# Sequence edits in a minibinder against a beta-glucoside operon antiterminator

The target was the beta-glucoside operon antiterminator of Lactiplantibacillus plantarum.

Target sequence: MALIKKHFDVTLLEDEAGFIAMKFVENSMADSNTDQTLAMTKLINDILNIVKYQLSLTMPDESVSLQRFLVHLRFFAERLTLKRPDQSQGADDDFLFEHLSKQYPRAFACVQKIAVFVKKSTEQTVSVNERIYLIMHIQRMLNENQ

Starting binder sequence: MNDDDIVEFLKLFRRYFRKFLHDGKITEEQFDYLDFALDFFYEEIKKLPPGERRRMRRRLRELRRLVRRYRRRA

Predicted starting complex, target first:
């Protein structure tokens, strides 16, 4: 058991996305219980891996775009792990989402994979407004890498 | 992407941004969202011709001032 846990922990730390997600959640959650911290870290790590491999991005710790994305992902993962309703407060904007999807097809394809993952992992849907935010964050990271 | 696409996009964003401000206050989550969207558009307008870019930059600065004003109304 100890060797399996140690190997599993090392494997997670060797994943750049997993290391970043774990550091960010630990720095952001002073009072959270261990189960929620692990659930949020796993969600953020899995989403970062989808983005990294779908778009072939590097994710340096000093990237401003990555730091901004992590702030968003914390709110997003917190909503999902606590099963809270979407707090964006606005009505869904299908028209704006369609426009973004046509303008930024690589980011759109990535968000579709994230939405499928979220449905499978949490049984929750990603709202149209949440998809809009994801497209914009992912496109900003694409722009930074060019 | 051409300048018409960016202009149309900014019109749509401005309409929905004003809906958030109509309530008279925003949360820290809403502030982060709106502030990020403005940064996103600041970068996107660099693809516009200089005249259009200057006009759009001026509109974005006005919107950012409003977003920051509503953040301080705690």
């Amino acid at each position: 058991m100890a060797l399996i846990k140690k190997h599993f922990d090392v494997t997670l730390l060797e994943d750049e996305a997993g290391f970043i997600a774990m550091k960010f959640v630990e720095n952001s959650m002073a009072d959270s219980n261990t189960d929620q911290t692990l659930a949020m870290t796993k969600l953020i790590n899995d989403i970062l891996n989808i983005v990294k491999y779908q778009l072939s991005l590097t994710m340096p710790d000093e990237s401003v775009s990555l730091q901004r994305f992590l702030v968003h992902l914390r709110f997003f993962a917190e909503r999902l792990t606590l099963k809270r309703p979407d707090q964006s407060q606005g009505a869904d904007d299908d028209f704006l989402f369609e426009h973004l999807s046509k303008q930024y097809p690589r980011a759109f394809a990535c968000v579709q994979k994230i939405a499928v993952f979220v449905k499978k992992s949490t049984e929750q849907t990603v709202s149209v407004n949440e998809r809009i935010y994801l497209i914009m964050h992912i496109q900003r990271m694409l722009n930074e890498n060019q | 992407m051409n300048d018409d696409d960016i202009v149309e996009f900014l019109k749509l964003f401005r309409r929905y941004f004003r809906k958030f401000l109509h309530d008279g206050k925003i949360t820290e989550e809403q502030f982060d969202y709106l502030d990020f969207a403005l940064d996103f558009f600041y970068e996107e307008i660099k693809k516009l011709p200089p005249g259009e870019r200057r006009r759009m930059r001026r509109r974005l600065r006005e919107l950012r001032r409003l977003v920051r004003r509503y953040r301080r109304r705690a």

All structures, and the effect of each edit on binding, were computed rather than measured.

## Leucine in place of Phe9

Phe9, in the binder's first helix, lay against the target's His99, Leu100 and Tyr104. Leucine in its place was predicted to boost binding greatly, and this variant became the running best. Leu9 kept those partners and added Gln103, although binder Asp5 and Glu29 lost their target contacts. The smaller side chain may have fitted this patch more easily than a rigid ring.

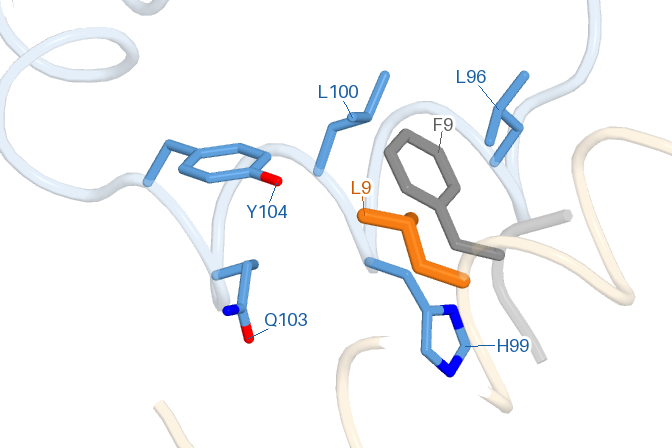
Leucine (orange) in place of Phe9 (gray), with target residues Leu96, His99, Leu100, Gln103 and Tyr104 in blue. These views use one predicted model apiece and draw its polar contacts as dashes; a bond that most other predictions lack is treated as absent in the text.

## Histidine in place of Phe40

In the binder's second helix, Phe40 nestled against target Tyr104, Met136 and Gln139. With histidine there, predicted binding was far weaker, and the edit was dropped. No reliable binding arrangement emerged. A smaller, more polar ring probably made a poor partner for the methionine and tyrosine.

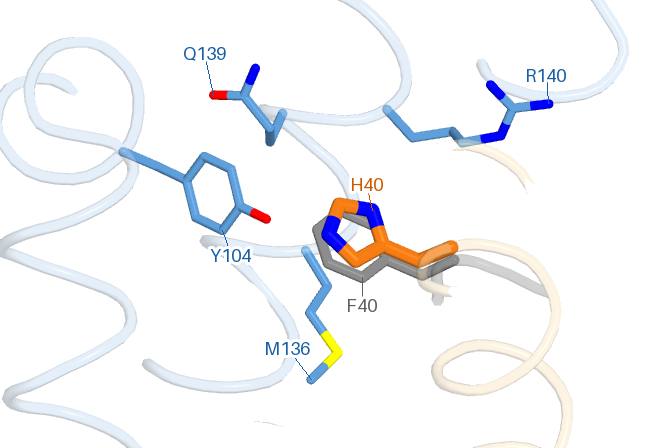
Histidine in place of Phe40, overlaid on the earlier pose, with target Tyr104, Met136, Gln139 and Arg140.

## Tyrosine in place of Glu43

Binder Glu43, in the second helix, rested on target Arg140. Substituting tyrosine left predicted binding about the same, so the running best stood. Tyr43 also leaned on Arg140. Elsewhere, binder Asp5 and Glu29 regained contact while Asp39 lost its salt bridge to target Arg68, changes that may have offset each other.

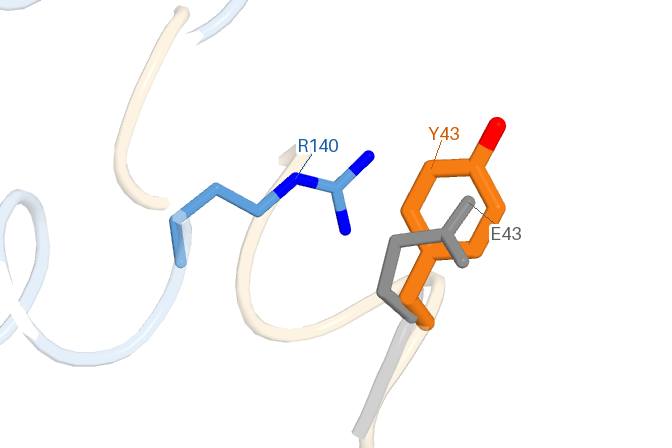
Tyrosine in place of Glu43, beside target Arg140.

## Asparagine in place of Tyr33

The binder's Tyr33, also in the second helix, touched the target's Tyr133. Predicted binding was much stronger with asparagine, and this edit joined Leu9 in the running best. Asn33 stayed against Tyr133 and formed a hydrogen bond to target His72. Binder Tyr16 gained a hydrogen bond to Tyr133, and Asp5 and Glu29 again reached target Gln103 and Phe75, respectively. The compact amide plausibly supplied a polar partner while letting its neighbors settle against the target.

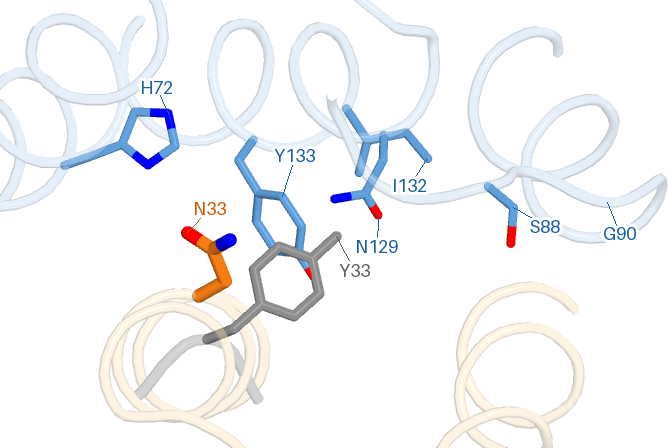
Asparagine in place of Tyr33, with target His72, Ser88, Asn129, Ile132 and Tyr133.

## Leucine in place of Glu8

Glu8, in the binder's first helix, contacted target His99. Leucine made no appreciable difference to predicted binding and was not kept. It met the same histidine, suggesting that this contact did not depend on a negative charge.

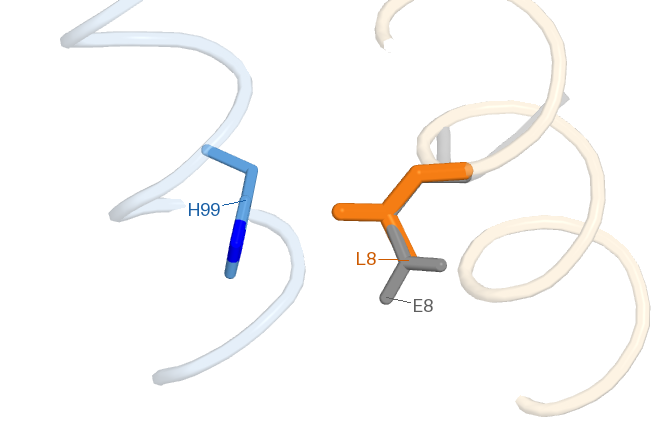
Leucine in place of Glu8, next to target His99.

## Tyrosine in place of Met1

At the binder's amino terminus, outside the helices, Met1 touched target Gln103 and Tyr104. Predicted binding was essentially unchanged with tyrosine, and methionine stayed. Tyr1 made no consistent contact with the target, so the terminal contacts seemed dispensable.

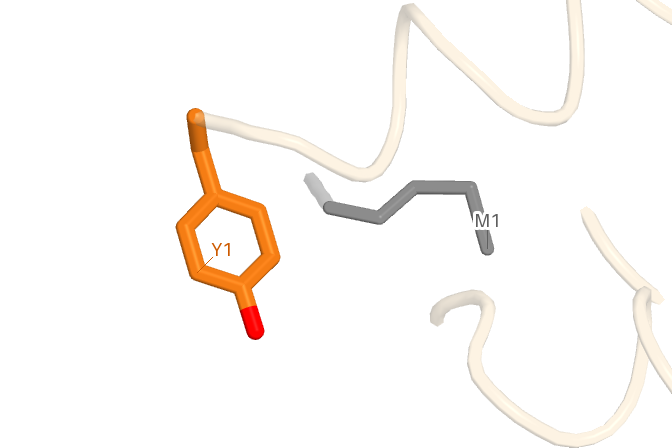
Tyrosine in place of Met1, with the earlier binder overlaid on the new pose and no target residue near enough to draw.

## Tyrosine in place of Arg15

Arg15, in the binder's first helix, formed a salt bridge with target Asp92. The tyrosine variant matched the running best in predicted binding and did not replace it. Tyr15 only grazed Asp92, implying that the charge pair had contributed little, as is common where water competes for charged groups.

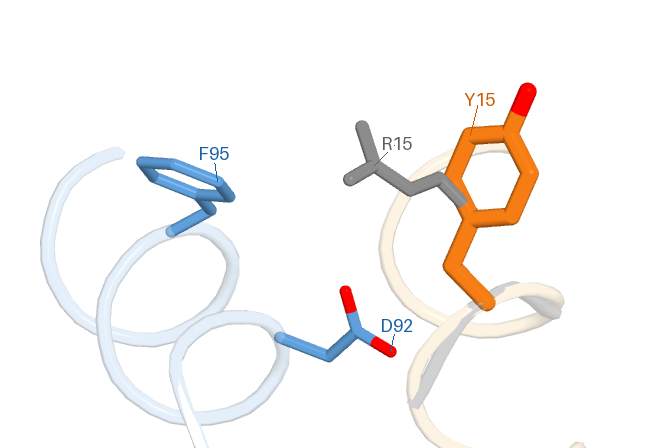
Tyrosine in place of Arg15, near target Asp92 and Phe95.

## Leucine in place of Phe13

The binder's Phe13 pressed on target Leu96 from the first helix. Leucine here was predicted to diminish binding, and phenylalanine was retained. Leu13 scarcely reached Leu96, and binder Asp32 lost contact with target Phe75. The larger ring was probably needed to span the gap to the target's nonpolar side chain.

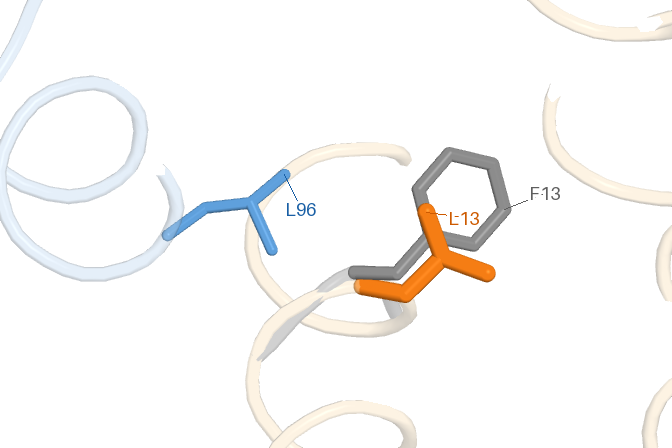
Leucine in place of Phe13, opposite target Leu96.

## Tyrosine in place of Glu43, with Asn33 present

Binder Glu43 still rested on target Arg140 when tyrosine was tried again, now alongside Asn33. Predicted binding once more held level, and glutamate remained. Tyr43 kept the Arg140 contact, and binder Asp32 gained a salt bridge to target Arg68. An acid and an aromatic ring can both associate with arginine, which may explain the tie.

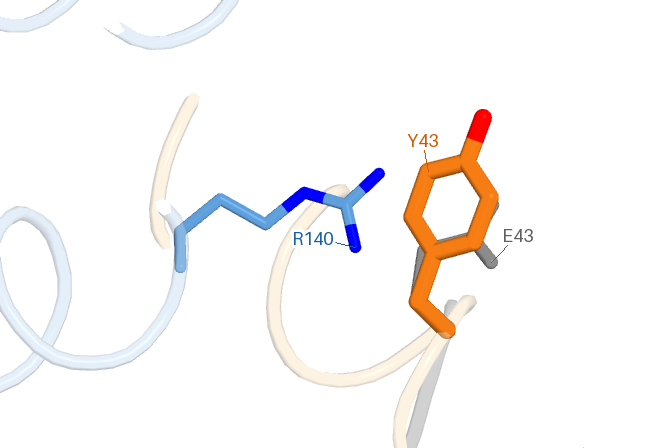
Tyrosine in place of Glu43, shown with target Arg140.

## Glutamine in place of Glu29

In the binder's second helix, Glu29 lay on target Phe75. Glutamine had no notable effect on predicted binding and was set aside. Gln29 preserved the contact, which presumably relied on the side chain's carbon atoms more than its charge.

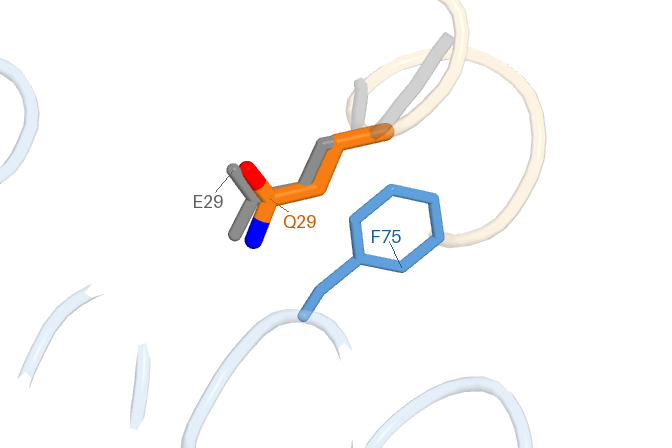
Glutamine in place of Glu29, against target Phe75.

## Aspartate in place of Phe36

Phe36, in the binder's second helix, sat among target Arg68, Met136, His137 and Arg140. With aspartate, predicted binding was comparable, and the running best kept phenylalanine. Asp36 gave up Met136 but formed salt bridges to both arginines and a hydrogen bond to His137. Binder Asp35 and Asp39 lost their bridges to Arg68, while Asp32 gained one and Phe40 reached Arg140. Charge pairing apparently compensated for the missing ring.

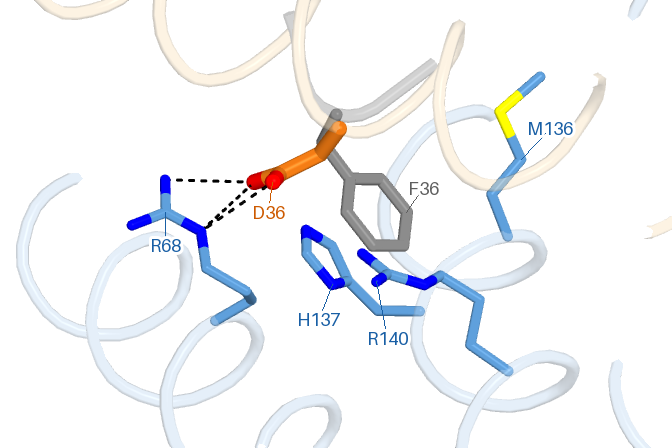
Aspartate in place of Phe36, among target Arg68, Met136, His137 and Arg140.

## Aspartate in place of Glu29

Binder Glu29, the neighbor of target Phe75, was next shortened to aspartate. This was predicted neither to boost nor to diminish binding, and the edit was not adopted. Asp29 still touched Phe75, so a modest change in length appeared as tolerable as the loss of charge.

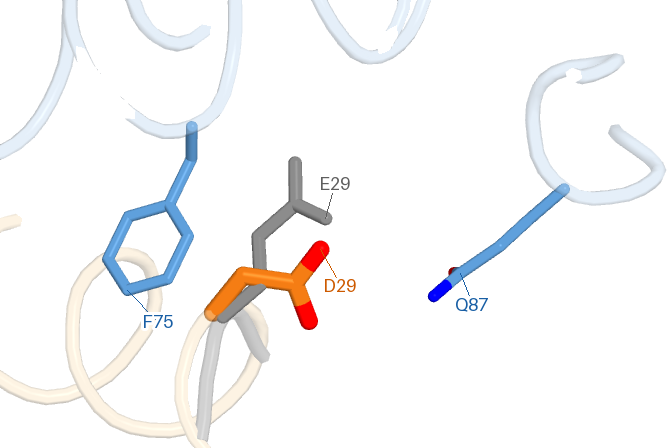
Aspartate in place of Glu29, with target Phe75 and Gln87.

## Glutamate in place of Tyr16

From the binder's first helix, Tyr16 contacted target Asp93, Leu96 and Tyr133, and hydrogen-bonded to Asn129 and Tyr133. Glutamate was predicted to diminish binding sharply and was discarded. Glu16 made none of these interactions and brought a negative charge close to target Asp92 and Asp93. Binder Lys19 also lost its salt bridge to Asp93, and Leu9 its contact with target Tyr104. Repulsion and the loss of the ring and hydroxyl probably acted together.

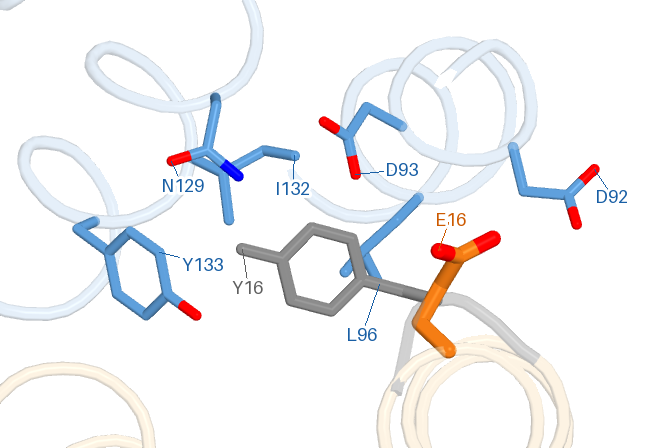
Glutamate in place of Tyr16, near target Asp92, Asp93, Leu96, Asn129 and Tyr133.

## Aspartate in place of Leu9

The binder's Leu9 lay against target His99, Leu100, Gln103 and Tyr104. Exchanging it for aspartate barely altered predicted binding, so leucine was carried forward. Asp9 traded that packing for hydrogen bonds to His99 and Gln103, and binder Arg15 gained a packing contact with target Asp92. Size may therefore have mattered more here than hydrophobicity, since both residues are smaller than the original phenylalanine.

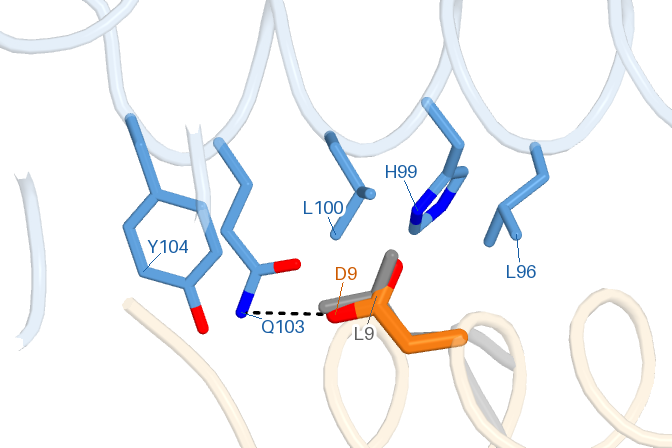
Aspartate in place of Leu9, with target Leu96, His99, Leu100, Gln103 and Tyr104.

## Arginine in place of Phe36

Binder Phe36, flanked by target Arg68, Met136, His137 and Arg140, was then changed to arginine. Predicted binding became far weaker, and the running best was left as it was. The variant could not be placed on the target with confidence. Because aspartate had been tolerated, repulsion from the target's arginines, perhaps with crowding, was a likelier cause than loss of the ring alone.

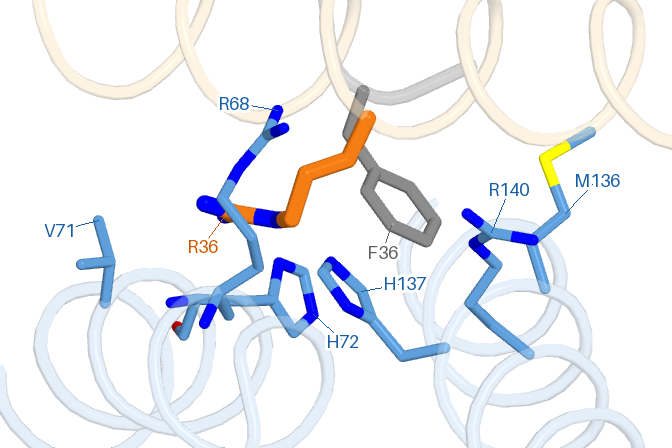
Arginine in place of Phe36, overlaid on the earlier pose, with target Arg68, His72, Met136, His137 and Arg140.

## Asparagine in place of Asp5

Early in the binder's first helix, Asp5 touched target Gln103. The asparagine variant showed much the same predicted binding and was not retained. Asn5 hydrogen-bonded to Gln103, while binder Met1 lost contact with Gln103 and Tyr104. Neither change seemed to carry much weight.

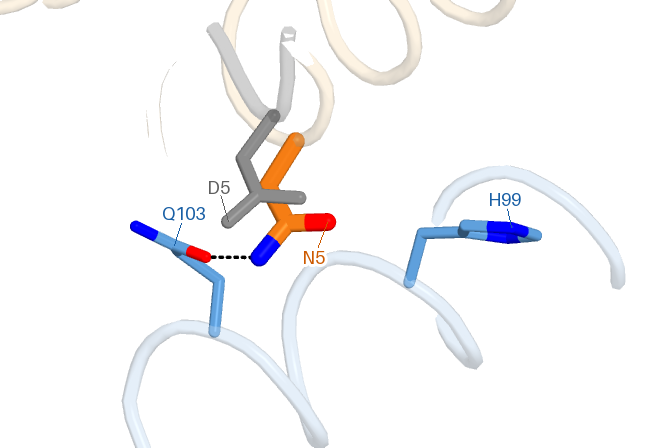
Asparagine in place of Asp5, beside target His99 and Gln103.

## The final design and the target's preferences

The best design overall carried leucine in place of Phe9 and asparagine in place of Tyr33. Its predicted binding was far stronger than that of the starting binder, and its interface was modelled with confidence.

Final binder sequence: MNDDDIVELLKLFRRYFRKFLHDGKITEEQFDNLDFALDFFYEEIKKLPPGERRRMRRRLRELRRLVRRYRRRA

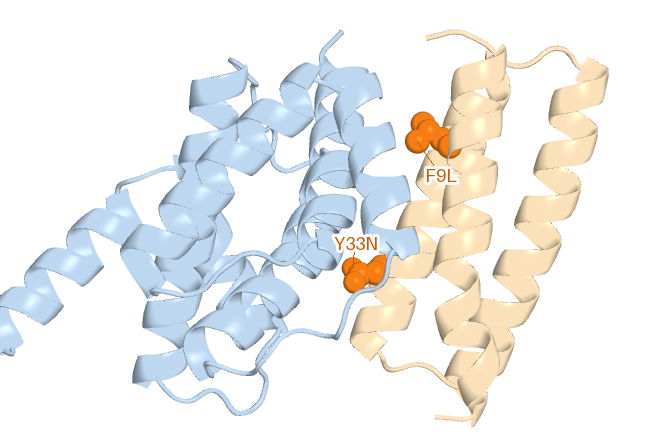
The final complex, with the target in pale blue, the binder in pale orange and the changed side chains as orange spheres.

The predictions favored keeping three of the binder's aromatic residues, each tested against only one alternative: Phe13 on target Leu96, Tyr16 on Leu96 and Tyr133 with hydrogen bonds to Asn129 and Tyr133, and Phe40 against Tyr104 and Met136. Two other binder positions did better with something smaller than a ring. Position 9, facing target His99 and Gln103, suited leucine or aspartate, and position 33 suited asparagine, which could hydrogen-bond to target His72. Position 36, between target Arg68 and Arg140, accepted either phenylalanine or an acid. Binder positions 1, 5, 8, 15, 29 and 43 were indifferent to the edits tried.

The predictions argued against a shorter side chain at binder position 13, a polar ring at 40, and charges matching those nearby on the target: an acid at 16, beside Asp92 and Asp93, or arginine at 36, beside Arg68 and Arg140.